Interviewer: How does an antibody hold on to a largely helical surface where acidic and basic side chains sit among amides and aromatic rings? That is the problem posed by this site on a DUF1569 domain-containing protein from Flavobacteriia.

The target sequence, possibly one domain of the protein, is: MESFFNETTYNELRGRLRTIQPENEPLWGKMNAAQMFKHCQYPLQVALEKEKFSIKPNWLIKVFFKKMMYSPKPFQKNAPTAKAFRMVDDYDFSSEKEKLDQWMQELWYDRDNEKRRPHPVFGHFTKDQWGILQWKHLDHHFRQFGV

The starting antibody Fv is: VH: EVQLVESGGGLVQPGGSLRLSCAASGFTFSSSSMNWVRQAPGKGLEWVGEIQSKDENYTTHYAESVKGRFTISRDDSKNSLYLQMNSLKTEDTAVYYCARFNRGPPKGAKPDDLKSPWGQGTTVTVSS VL: DIVMTQTPLSLSVTPGQPASISCKSSQSVEFVSRRSLLNWVLQKPGQSPQRLIYEASKRDSGVPDRFSGSGSGTDFTLKISRVEAEDVGVYYCMQIYKGTTFGQGTKLEIK

Structure prediction before any mutation:
């Protein structure tokens, strides 16, 4: 099971981000690369308690999706995304790529934190479950863009 | 404990070359970006350049005043940082420091990784 | 390059009195997490520089609480609430956000 908190995995994820170019098109879904970079920033912010808006827990979402978030099964292509994370605006490619990379660095610097608050939607995750979740989400979207 | 020690300074003629070394101990050298900073006599601090860690592909950056003439390298197995100085000029005369500039740790970082040591400096004099 | 501008460049203070040093950057040195990658270092006479403050406001281990840093983005201040003789030296602000650049230095002397 890959984890964001493993140094090799982290380095590989950052390398994959670096290879995405403005002309890359998604293999599925409707987001362009800049929108995907913006979308991927939010789960990192949540882990760092830095998100700018709150989403109230929904126990049905918690029950149905929590185990999926850290299971070995990949996320479904075109899976439903919470309304707050749907990307409809235009964003600057270079700016959002840099911001995503910086958020990845912030979470990496915090990698040994075992006292994270519960996830606002899914509740408590262990350190390992946080690491798996973050890897799965980034891996899903990087594969979406062919990297 | 956490320590950086420079060596290799000396007197050299203009156009000459010199290699500085910096020995590190007491912190995780292999995961640290390392820097060279110099200070000419009676002047302020001037950044010379950096070499990033393995996870940043050992990327180097240099101040314009030394670009093309100076090369920073490292050997993580020896906890050592190097500065190769070629085509030296009189204006390169300075005390040279190695230093670790960490970005500060978020929550959960280890205490020694919080430190930002500077070495004692080694003097380079470029004169005819 | 991010230019760091310090004021004043020289400061002469009576022991026990406060001191204040301003540092302005030509562009923001704030990381996405709102951490300002701005350090203050002190170089005492005949010594190597030593870090006092990191992330604009956080004191290094062993630094007296009479030293405080504040500011964000482009405007930063170092304050010493009560200057002591051991505080003499040159104070530099430095940014580590994109590369590294130093302010010109502020020489603190005792009257």
């Amino acid at each position: 099971m890959e984890s964001f908190f493993n140094e090799t995995t982290y380095n590989e994820l950052r390398g994959r981000l670096r290879t995405i170019q403005p002309e890359n098109e998604p293999l599925w879904g409707k987001m362009n690369a800049a929108q995907m970079f913006k979308h991927c920033q939010y789960p990192l912010q949540v882990a760092l308690e830095k998100e700018k808006f709150s989403i109230k827990p929904n126990w049905l979402i918690k029950v149905f999706f929590k185990k999926m978030m850290y299971s070995p099964k990949p996320f479904q292509k075109n899976a439903p995304t919470a309304k707050a994370f749907r990307m409809v605006d235009d964003y600057d490619f270079s700016s959002e790529k840099e911001k995503l990379d910086q958020w990845m660095q912030e979470l990496w610097y915090d990698r040994d934190n075992e006292k994270r608050r519960p996830h606002p939607v899914f509740g408590h995750f262990t350190k390992d479950q946080w690491g798996i979740l973050q890897w799965k989400h980034l891996d899903h979207h990087f594969r979406q863009f062919g990297v | 404990e956490v320590q950086l020690v420079e060596s290799g300074g000396g007197l050299v003629q203009p156009g000459g070359s010199l290699r500085l070394s910096c020995a590190a101990s007491g912190f995780t050298f292999s995961s640290s970006s390392m820097n060279w900073v110099r200070q000419a006599p009676g002047k302020g601090l001037e950044w010379v350049g950096e070499i990033q860690s393995k996870d940043e592909n050992y990327t180097t950056h240099y101040a314009e005043s030394v670009k093309g003439r100076f090369t920073i390298s490292r050997d993580d197995s020896k906890n050592s940082l190097y500065l190769q100085m070629n085509s030296l000029k009189t204006e390169d005369t300075a005390v040279y420091y190695c230093a670790r500039f960490n970005r500060g740790p978020p929550k959960g970082a280890k205490p020694d990784d919080l430190k930002s040591p500077w070495g004692q400096g080694t003097t380079v004099t470029v004169s005819s | 390059d991010i230019v760091m501008t310090q004021t004043p460049l020289s400061l002469s203070v009576t022991p026990g009195q406060p001191a204040s040093i301003s540092c302005k950057s030509s562009q923001s040195v704030e990381f996405v997490s709102r951490r300002s990658l701005l350090n203050w270092v002190l170089q005492k006479p005949g010594q190597s520089p030593q870090r006092l403050i990191y992330e604009a406001s956080k004191r290094d281990s062993g630094v007296p609480d009479r030293f405080s840093g504040s500011g964000s983005g482009t405007d930063f201040t170092l304050k010493i609430s009560r200057v002591e003789a051991e505080d003499v030296g040159v104070y530099y602000c430095m940014q580590i956000y994109k590369g590294t650049t130093f302010g010109q230095g502020t020489k603190l002397e005792i009257k």

Designer: Every structure and every shift in binding here comes from computation, and none has been checked by experiment. Antibody residues carry HC or LC, for heavy or light chain, and are numbered sequentially along each chain. Residues without a chain label belong to the target.

Interviewer: What does HC p.Lys107Arg do in CDR-H3?

Designer: It is predicted to leave binding about the same. The lysine only grazes target Tyr109, Asp110 and Asn113, whereas arginine forms a salt bridge with Asp110 and a hydrogen bond to Asn113. The added contacts bring no evident advantage, so the starting sequence remains the working design.

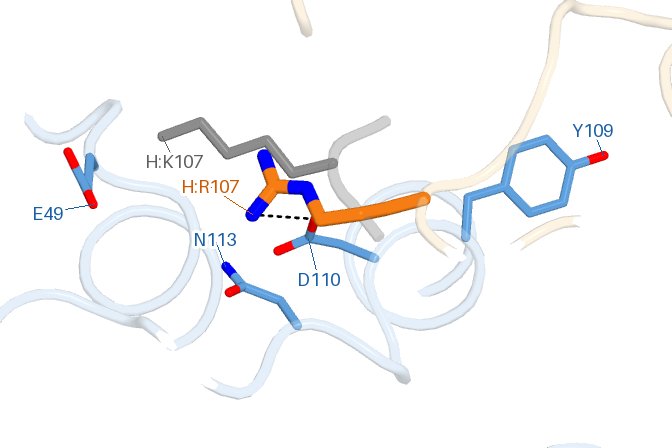
HC p.Lys107Arg near Glu49, Tyr109, Asp110 and Asn113, with the old side chain gray, the new one orange and target residues blue. Each close-up shows one of several predicted models, with close polar atoms joined by dashes; only those that persist from model to model count as bonds in the text.

Interviewer: And LC p.Phe31Pro, in CDR-L1?

Designer: That is predicted to impair binding. The phenylalanine lies against Gln102, Gln105 and Glu106 on a target helix. The candidate has no reliable pose, but proline plausibly gives up that packing and constrains the loop's backbone.

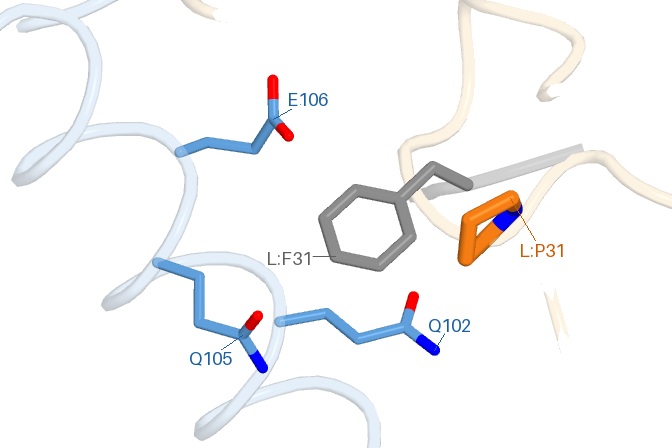
LC p.Phe31Pro, overlaid on the earlier pose, beside Gln102, Gln105 and Glu106.

Interviewer: How does HC p.Arg103Trp fare?

Designer: This CDR-H3 substitution is predicted to impair binding. Arginine hydrogen-bonds to Gln105 and rests against Tyr109. Tryptophan cannot be placed with confidence; its rigid ring may be unable to mimic that flexible, polar reach.

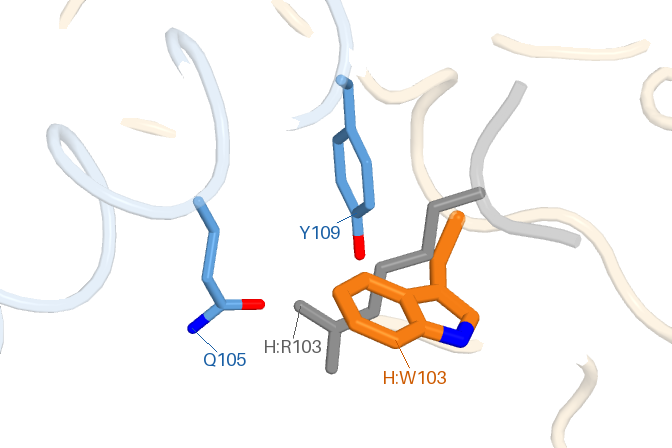
HC p.Arg103Trp, overlaid on the earlier pose, beside Gln105 and Tyr109.

Interviewer: What about HC p.Lys107His/HC p.Lys110Tyr/LC p.Arg34Trp?

Designer: Together they are predicted to impair binding. HC Lys107 only brushes the target, while HC Lys110 and LC Arg34 make no lasting contact. Shedding positive charge near acidic target residues could matter, but with no dependable pose, the contacts do not explain the result.

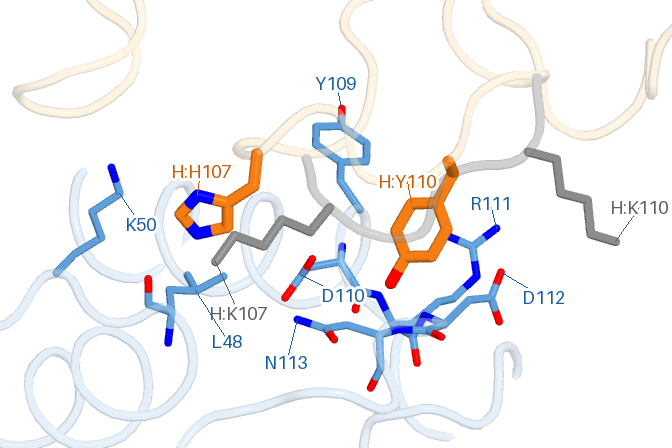
HC p.Lys107His/HC p.Lys110Tyr, overlaid on the earlier pose, near Leu48, Lys50 and Tyr109 through Asn113.

Interviewer: What happens with HC p.Asp55Ser, in CDR-H2?

Designer: It is predicted to improve binding, and this candidate becomes the working design. The aspartate packs against Asn11 but sits close to the like charge of Glu7. Serine instead lies against Tyr10 and Arg14, with a hydrogen bond to Arg14 and a backbone hydrogen bond to Arg18. A small, neutral hydroxyl probably relieves the repulsion while still suiting polar neighbors.

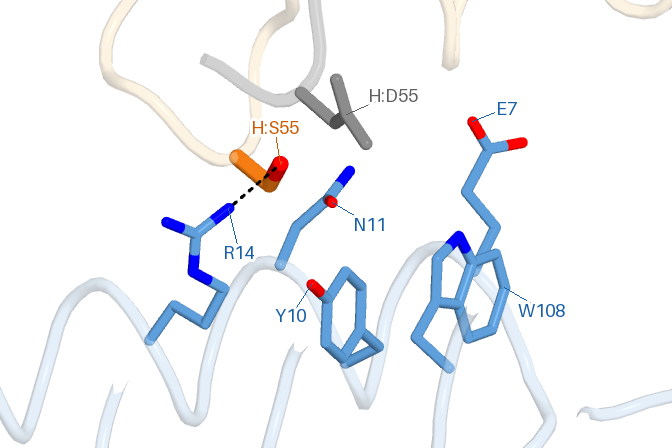
HC p.Asp55Ser among Glu7, Tyr10, Asn11, Arg14 and Trp108.

Interviewer: On that background, what about HC p.Ser31Asp/HC p.Lys107Arg/LC p.Tyr97Phe?

Designer: The set is predicted to impair binding. HC Asp31 in CDR-H1 gains a salt bridge with Arg111, which serine hardly reaches. HC Arg107 pairs with Asp110 as well as Glu49, the lysine's partner in this design. LC position 97 in CDR-L3 skims Gln102 either way. However, HC Ser55 trades its hydrogen bonds with Arg14 and Arg18 for contact with Glu7. That may offset the new salt bridges, though no single substitution can be blamed.

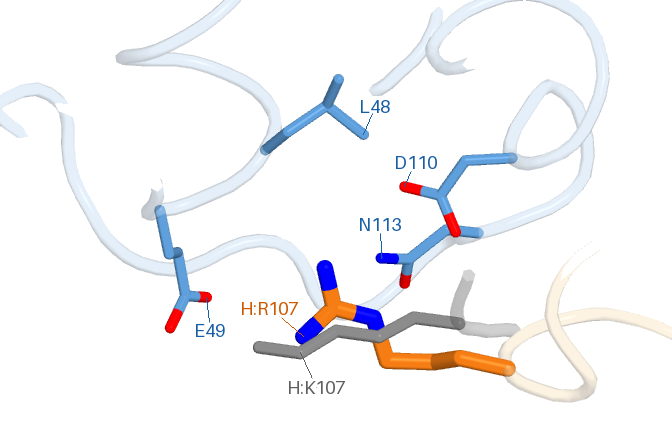
HC p.Lys107Arg with Leu48, Glu49, Asp110 and Asn113.

Interviewer: And HC p.Ser30Gly/LC p.Phe31Tyr/LC p.Ser33Arg?

Designer: This candidate is predicted to impair binding severely. HC Ser30 scarcely meets Glu7, but LC Phe31 lies along the helix, and LC Ser33 fits against Trp103 and hydrogen-bonds to Glu106. No trustworthy pose emerges. Crowding by arginine in the serine's small space is one possible cause.

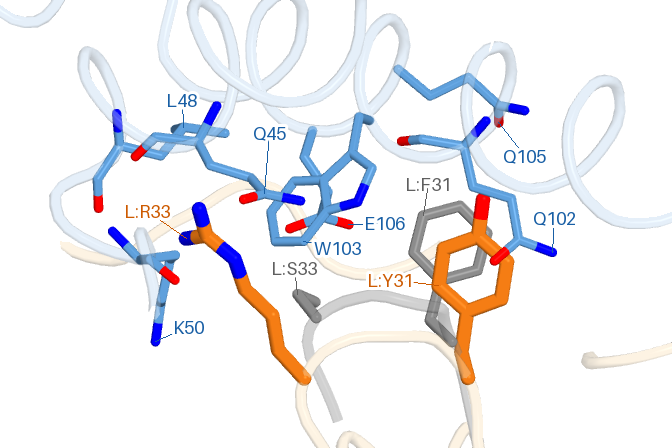
LC p.Phe31Tyr/LC p.Ser33Arg, overlaid on the earlier pose, near Gln102, Trp103, Gln105 and Glu106.

Interviewer: What comes of HC p.Lys107Arg/LC p.Phe31Met/LC p.Arg35Thr?

Designer: The combination is predicted to improve binding, and all three enter the working design. HC Arg107 forms a salt bridge with Asp110 in place of the lysine's with Glu49. Flexible LC Met31 keeps the packing against Gln102 and Glu106, though not Gln105. LC Thr35 gives up a salt bridge with Glu106, but HC Arg103 gains one there, and HC Gly104 and HC Pro105 add backbone hydrogen bonds to Tyr109. HC Ser55 loses its bond to Arg14. Closer engagement by CDR-H3 may explain the gain, which belongs to the group.

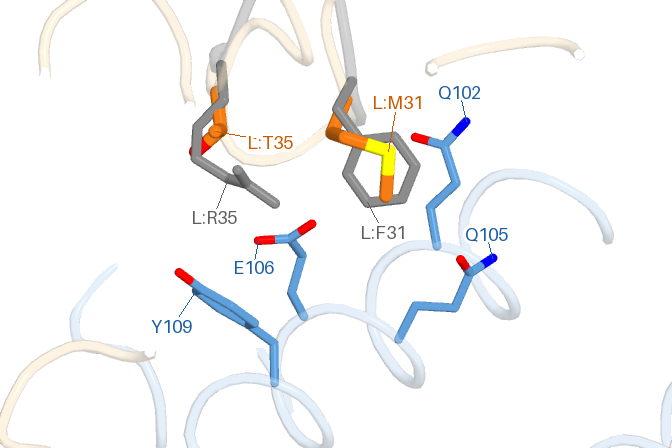
LC p.Phe31Met/LC p.Arg35Thr beside Gln102, Gln105, Glu106 and Tyr109.

Interviewer: How about HC p.Arg107Asn/LC p.Val32Thr/LC p.Ser33Ile?

Designer: These are predicted to impair binding greatly. The candidate's pose is uncertain, so only chemistry offers clues. Asparagine cannot keep the salt bridge with Asp110, threonine adds polarity where valine packs against Lys99, Gln102 and Trp103, and isoleucine lacks serine's hydroxyl for Glu106. Any of these could contribute.

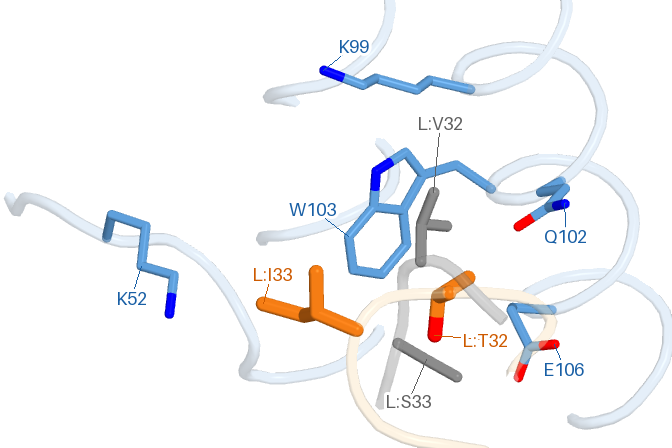
LC p.Val32Thr/LC p.Ser33Ile, overlaid on the earlier pose, near Lys99, Gln102, Trp103 and Glu106.

Interviewer: What does HC p.Gly104Phe do?

Designer: It is predicted to impair binding sharply. Glycine makes a backbone hydrogen bond to Tyr109, whereas phenylalanine packs against Glu106 and Tyr109, and the pose shifts. HC Arg103 loses both of those partners, and HC Ser55 moves from Asn11 to Glu7 and Trp108. In this background, fitting the ring seems to cost more than its packing returns.

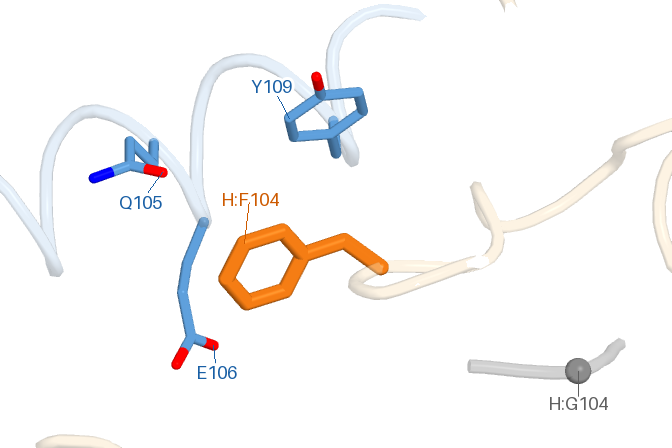
HC p.Gly104Phe beside Gln105, Glu106 and Tyr109, with the old binder overlaid on the new pose.

Interviewer: And HC p.Arg103Leu?

Designer: Leucine is predicted to impair binding heavily. In the working design, the arginine pairs with Glu106 and leans on Tyr109. The candidate cannot be positioned reliably, but a shorter, uncharged side chain forfeits the salt bridge, a likely part of the cost.

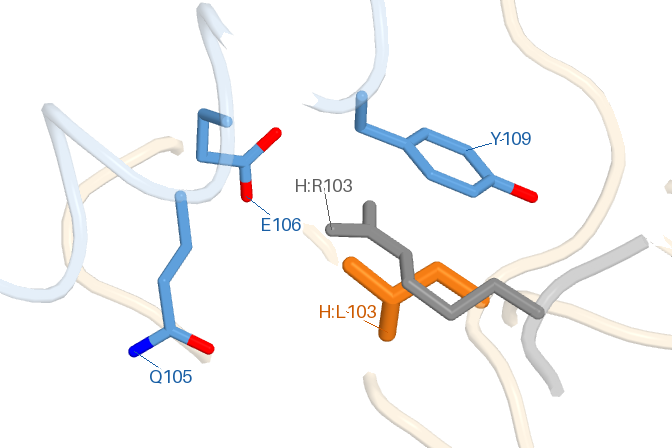
HC p.Arg103Leu with Gln105, Glu106 and Tyr109.

Interviewer: What about HC p.Asn57Ala/HC p.Gly104Phe/HC p.Pro105Val?

Designer: This trio is predicted to improve binding and is carried into the working design. HC Phe104 spreads across Gln105, Glu106 and Tyr109, while HC Val105 just brushes Tyr109; both positions lose their backbone hydrogen bonds to it. HC Ala57 grazes Asn11, where asparagine has no stable contact. The pose shifts, and HC Arg103 again loses Glu106 and Tyr109. HC Lys54 now packs against Glu7, and HC Ser55 leaves Asn11 to hydrogen-bond with Glu7 and touch Trp108.

Since phenylalanine alone is unfavorable, one or both companions evidently change its context. Perhaps removing proline lets the loop seat the ring, but no candidate separates that from the alanine's effect.

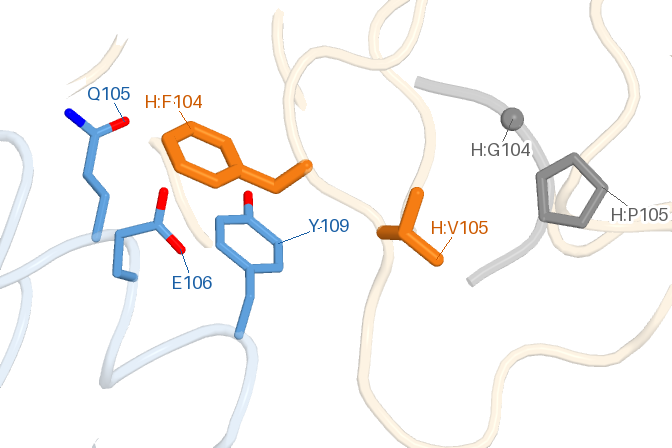
HC p.Gly104Phe/HC p.Pro105Val beside Gln105, Glu106 and Tyr109, with the old binder overlaid on the new pose.

Interviewer: How does LC p.Thr35Arg compare?

Designer: Restoring the starting residue is predicted to improve binding, so it joins the working design. Threonine makes no persistent contact, whereas arginine reaches Glu106 and supplies the salt bridge that HC Arg103 no longer makes, which probably explains the gain. LC Ser33 also gains packing against Glu106, and HC Glu56 a hydrogen bond to Tyr10. A substitution accepted within a group can thus be worth revisiting alone.

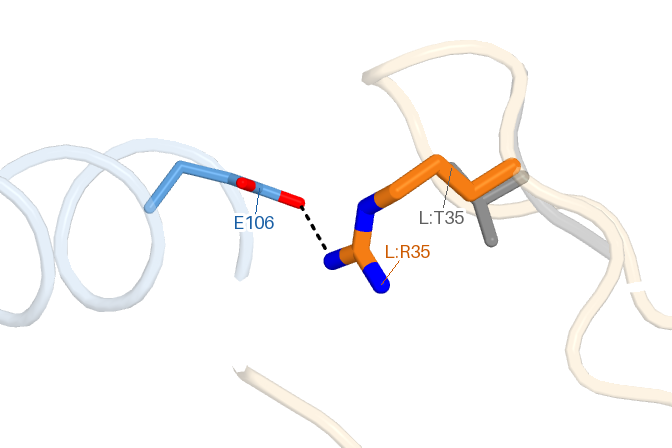
LC p.Thr35Arg beside Glu106.

Interviewer: What happens with HC p.Arg107Leu?

Designer: It is predicted to impair binding substantially. Arginine makes a salt bridge with Asp110, packs against Asp110 and Asn113, and shares a backbone-to-backbone hydrogen bond with Tyr109. Leucine keeps only the Asn113 packing. HC Pro106 also loses Tyr109, and HC Ser55 its hydrogen bond to Glu7. Given the earlier tie between lysine and arginine, positive charge may be what matters here.

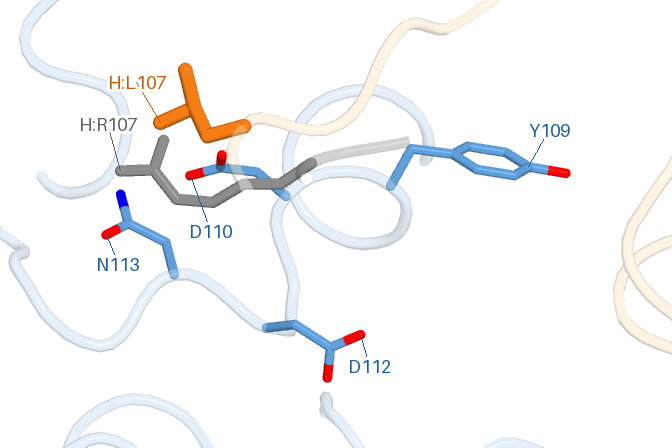
HC p.Arg107Leu among Tyr109, Asp110, Asp112 and Asn113.

Interviewer: And HC p.Lys54Arg/HC p.Glu56Tyr/LC p.Tyr97Thr?

Designer: Jointly they are predicted to impair binding severely. HC Lys54 pairs with Glu7, HC Glu56 pairs with Arg14 and hydrogen-bonds to Tyr10 and Tyr109, and LC Tyr97 hydrogen-bonds to Gln102. Losing the acidic partner for Arg14 is a plausible cause, but the pose is unresolved and the effects cannot be separated.

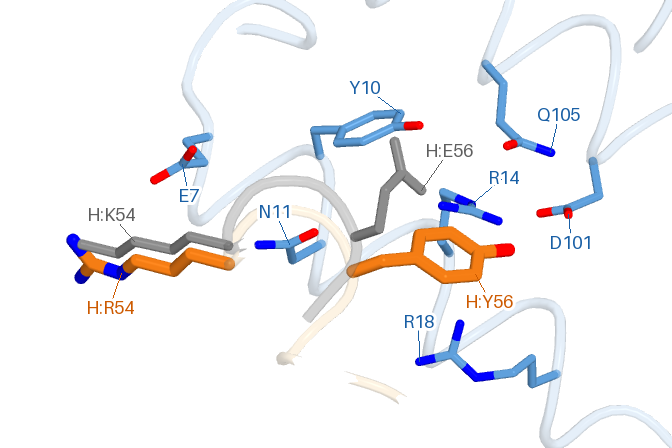
HC p.Lys54Arg/HC p.Glu56Tyr, overlaid on the earlier pose, near Glu7, Tyr10, Asn11 and Arg14.

Interviewer: What about LC p.Val32Phe/LC p.Ser33Thr/LC p.Arg35Pro?

Designer: This candidate is predicted to impair binding greatly. LC Phe32 keeps valine's packing partners and adds Glu106, to which its backbone hydrogen bond moves from Gln102. LC Thr33 still bonds to Glu106 and also reaches Leu48 and Lys50. But LC Pro35 loses the Glu106 salt bridge, and the heavy chain gives up contacts with Glu7 and Tyr109. The extra local packing apparently cannot make up for those losses.

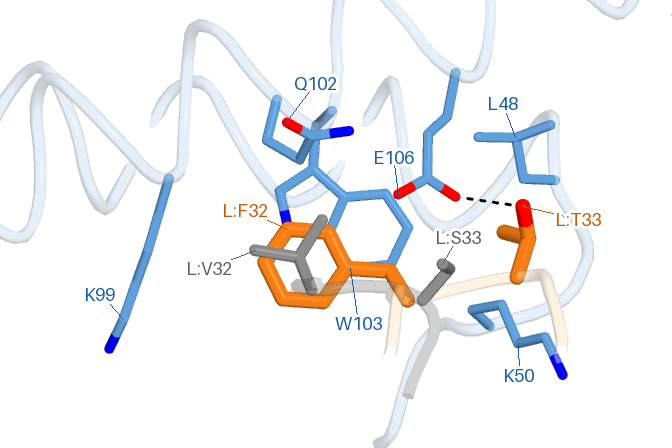
LC p.Val32Phe/LC p.Ser33Thr among Leu48, Lys50, Lys99, Gln102, Trp103 and Glu106.

Interviewer: Which candidate ranks highest overall?

Designer: The one carrying HC p.Asp55Ser/HC p.Asn57Ala/HC p.Gly104Phe/HC p.Pro105Val/HC p.Lys107Arg/LC p.Phe31Met, with LC Arg35 back in place. Relative to the start, this set is predicted to improve binding greatly, and the interface is modelled with confidence.

Its sequence is: VH: EVQLVESGGGLVQPGGSLRLSCAASGFTFSSSSMNWVRQAPGKGLEWVGEIQSKSEAYTTHYAESVKGRFTISRDDSKNSLYLQMNSLKTEDTAVYYCARFNRFVPRGAKPDDLKSPWGQGTTVTVSS VL: DIVMTQTPLSLSVTPGQPASISCKSSQSVEMVSRRSLLNWVLQKPGQSPQRLIYEASKRDSGVPDRFSGSGSGTDFTLKISRVEAEDVGVYYCMQIYKGTTFGQGTKLEIK

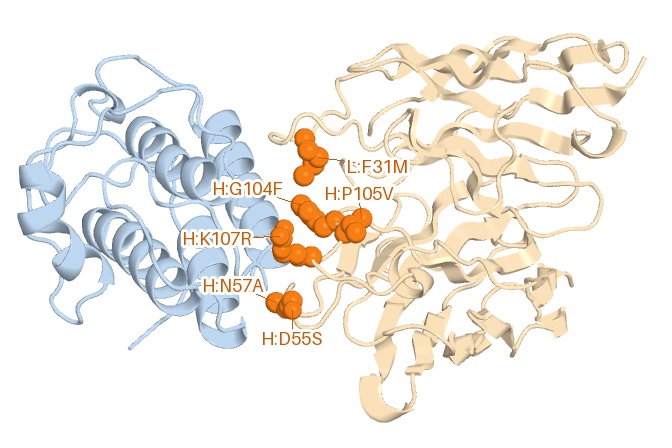
The whole final complex, with the target pale blue, the binder pale orange and side chains that differ from the start as orange spheres.

Interviewer: So what does this target want from a binder?

Designer: The predictions favor matched charges around a packed helical face: HC Lys54 for Glu7, HC Glu56 for Arg14, HC Arg107 for Asp110 and LC Arg35 for Glu106. Small hydroxyl side chains at HC 55 and LC 33 hydrogen-bond to Glu7 and Glu106 respectively, and LC Tyr97 bonds to Gln102. Nonpolar LC Met31, LC Val32, HC Phe104 and HC Pro106 cover the helix from Lys99 to Tyr109, although the phenylalanine is favored only in the company of HC Ala57 and HC Val105. Several of these preferences rest on contacts and grouped substitutions alone.

The predictions disfavor an acid at HC 55, proline at LC 31, leucine at HC 107, and combinations that enlarge LC 32 or LC 33. They also argue against replacing HC Arg103 with a hydrophobic residue while it engages the helix, or adding bulk to CDR-H3 without considering its neighbors.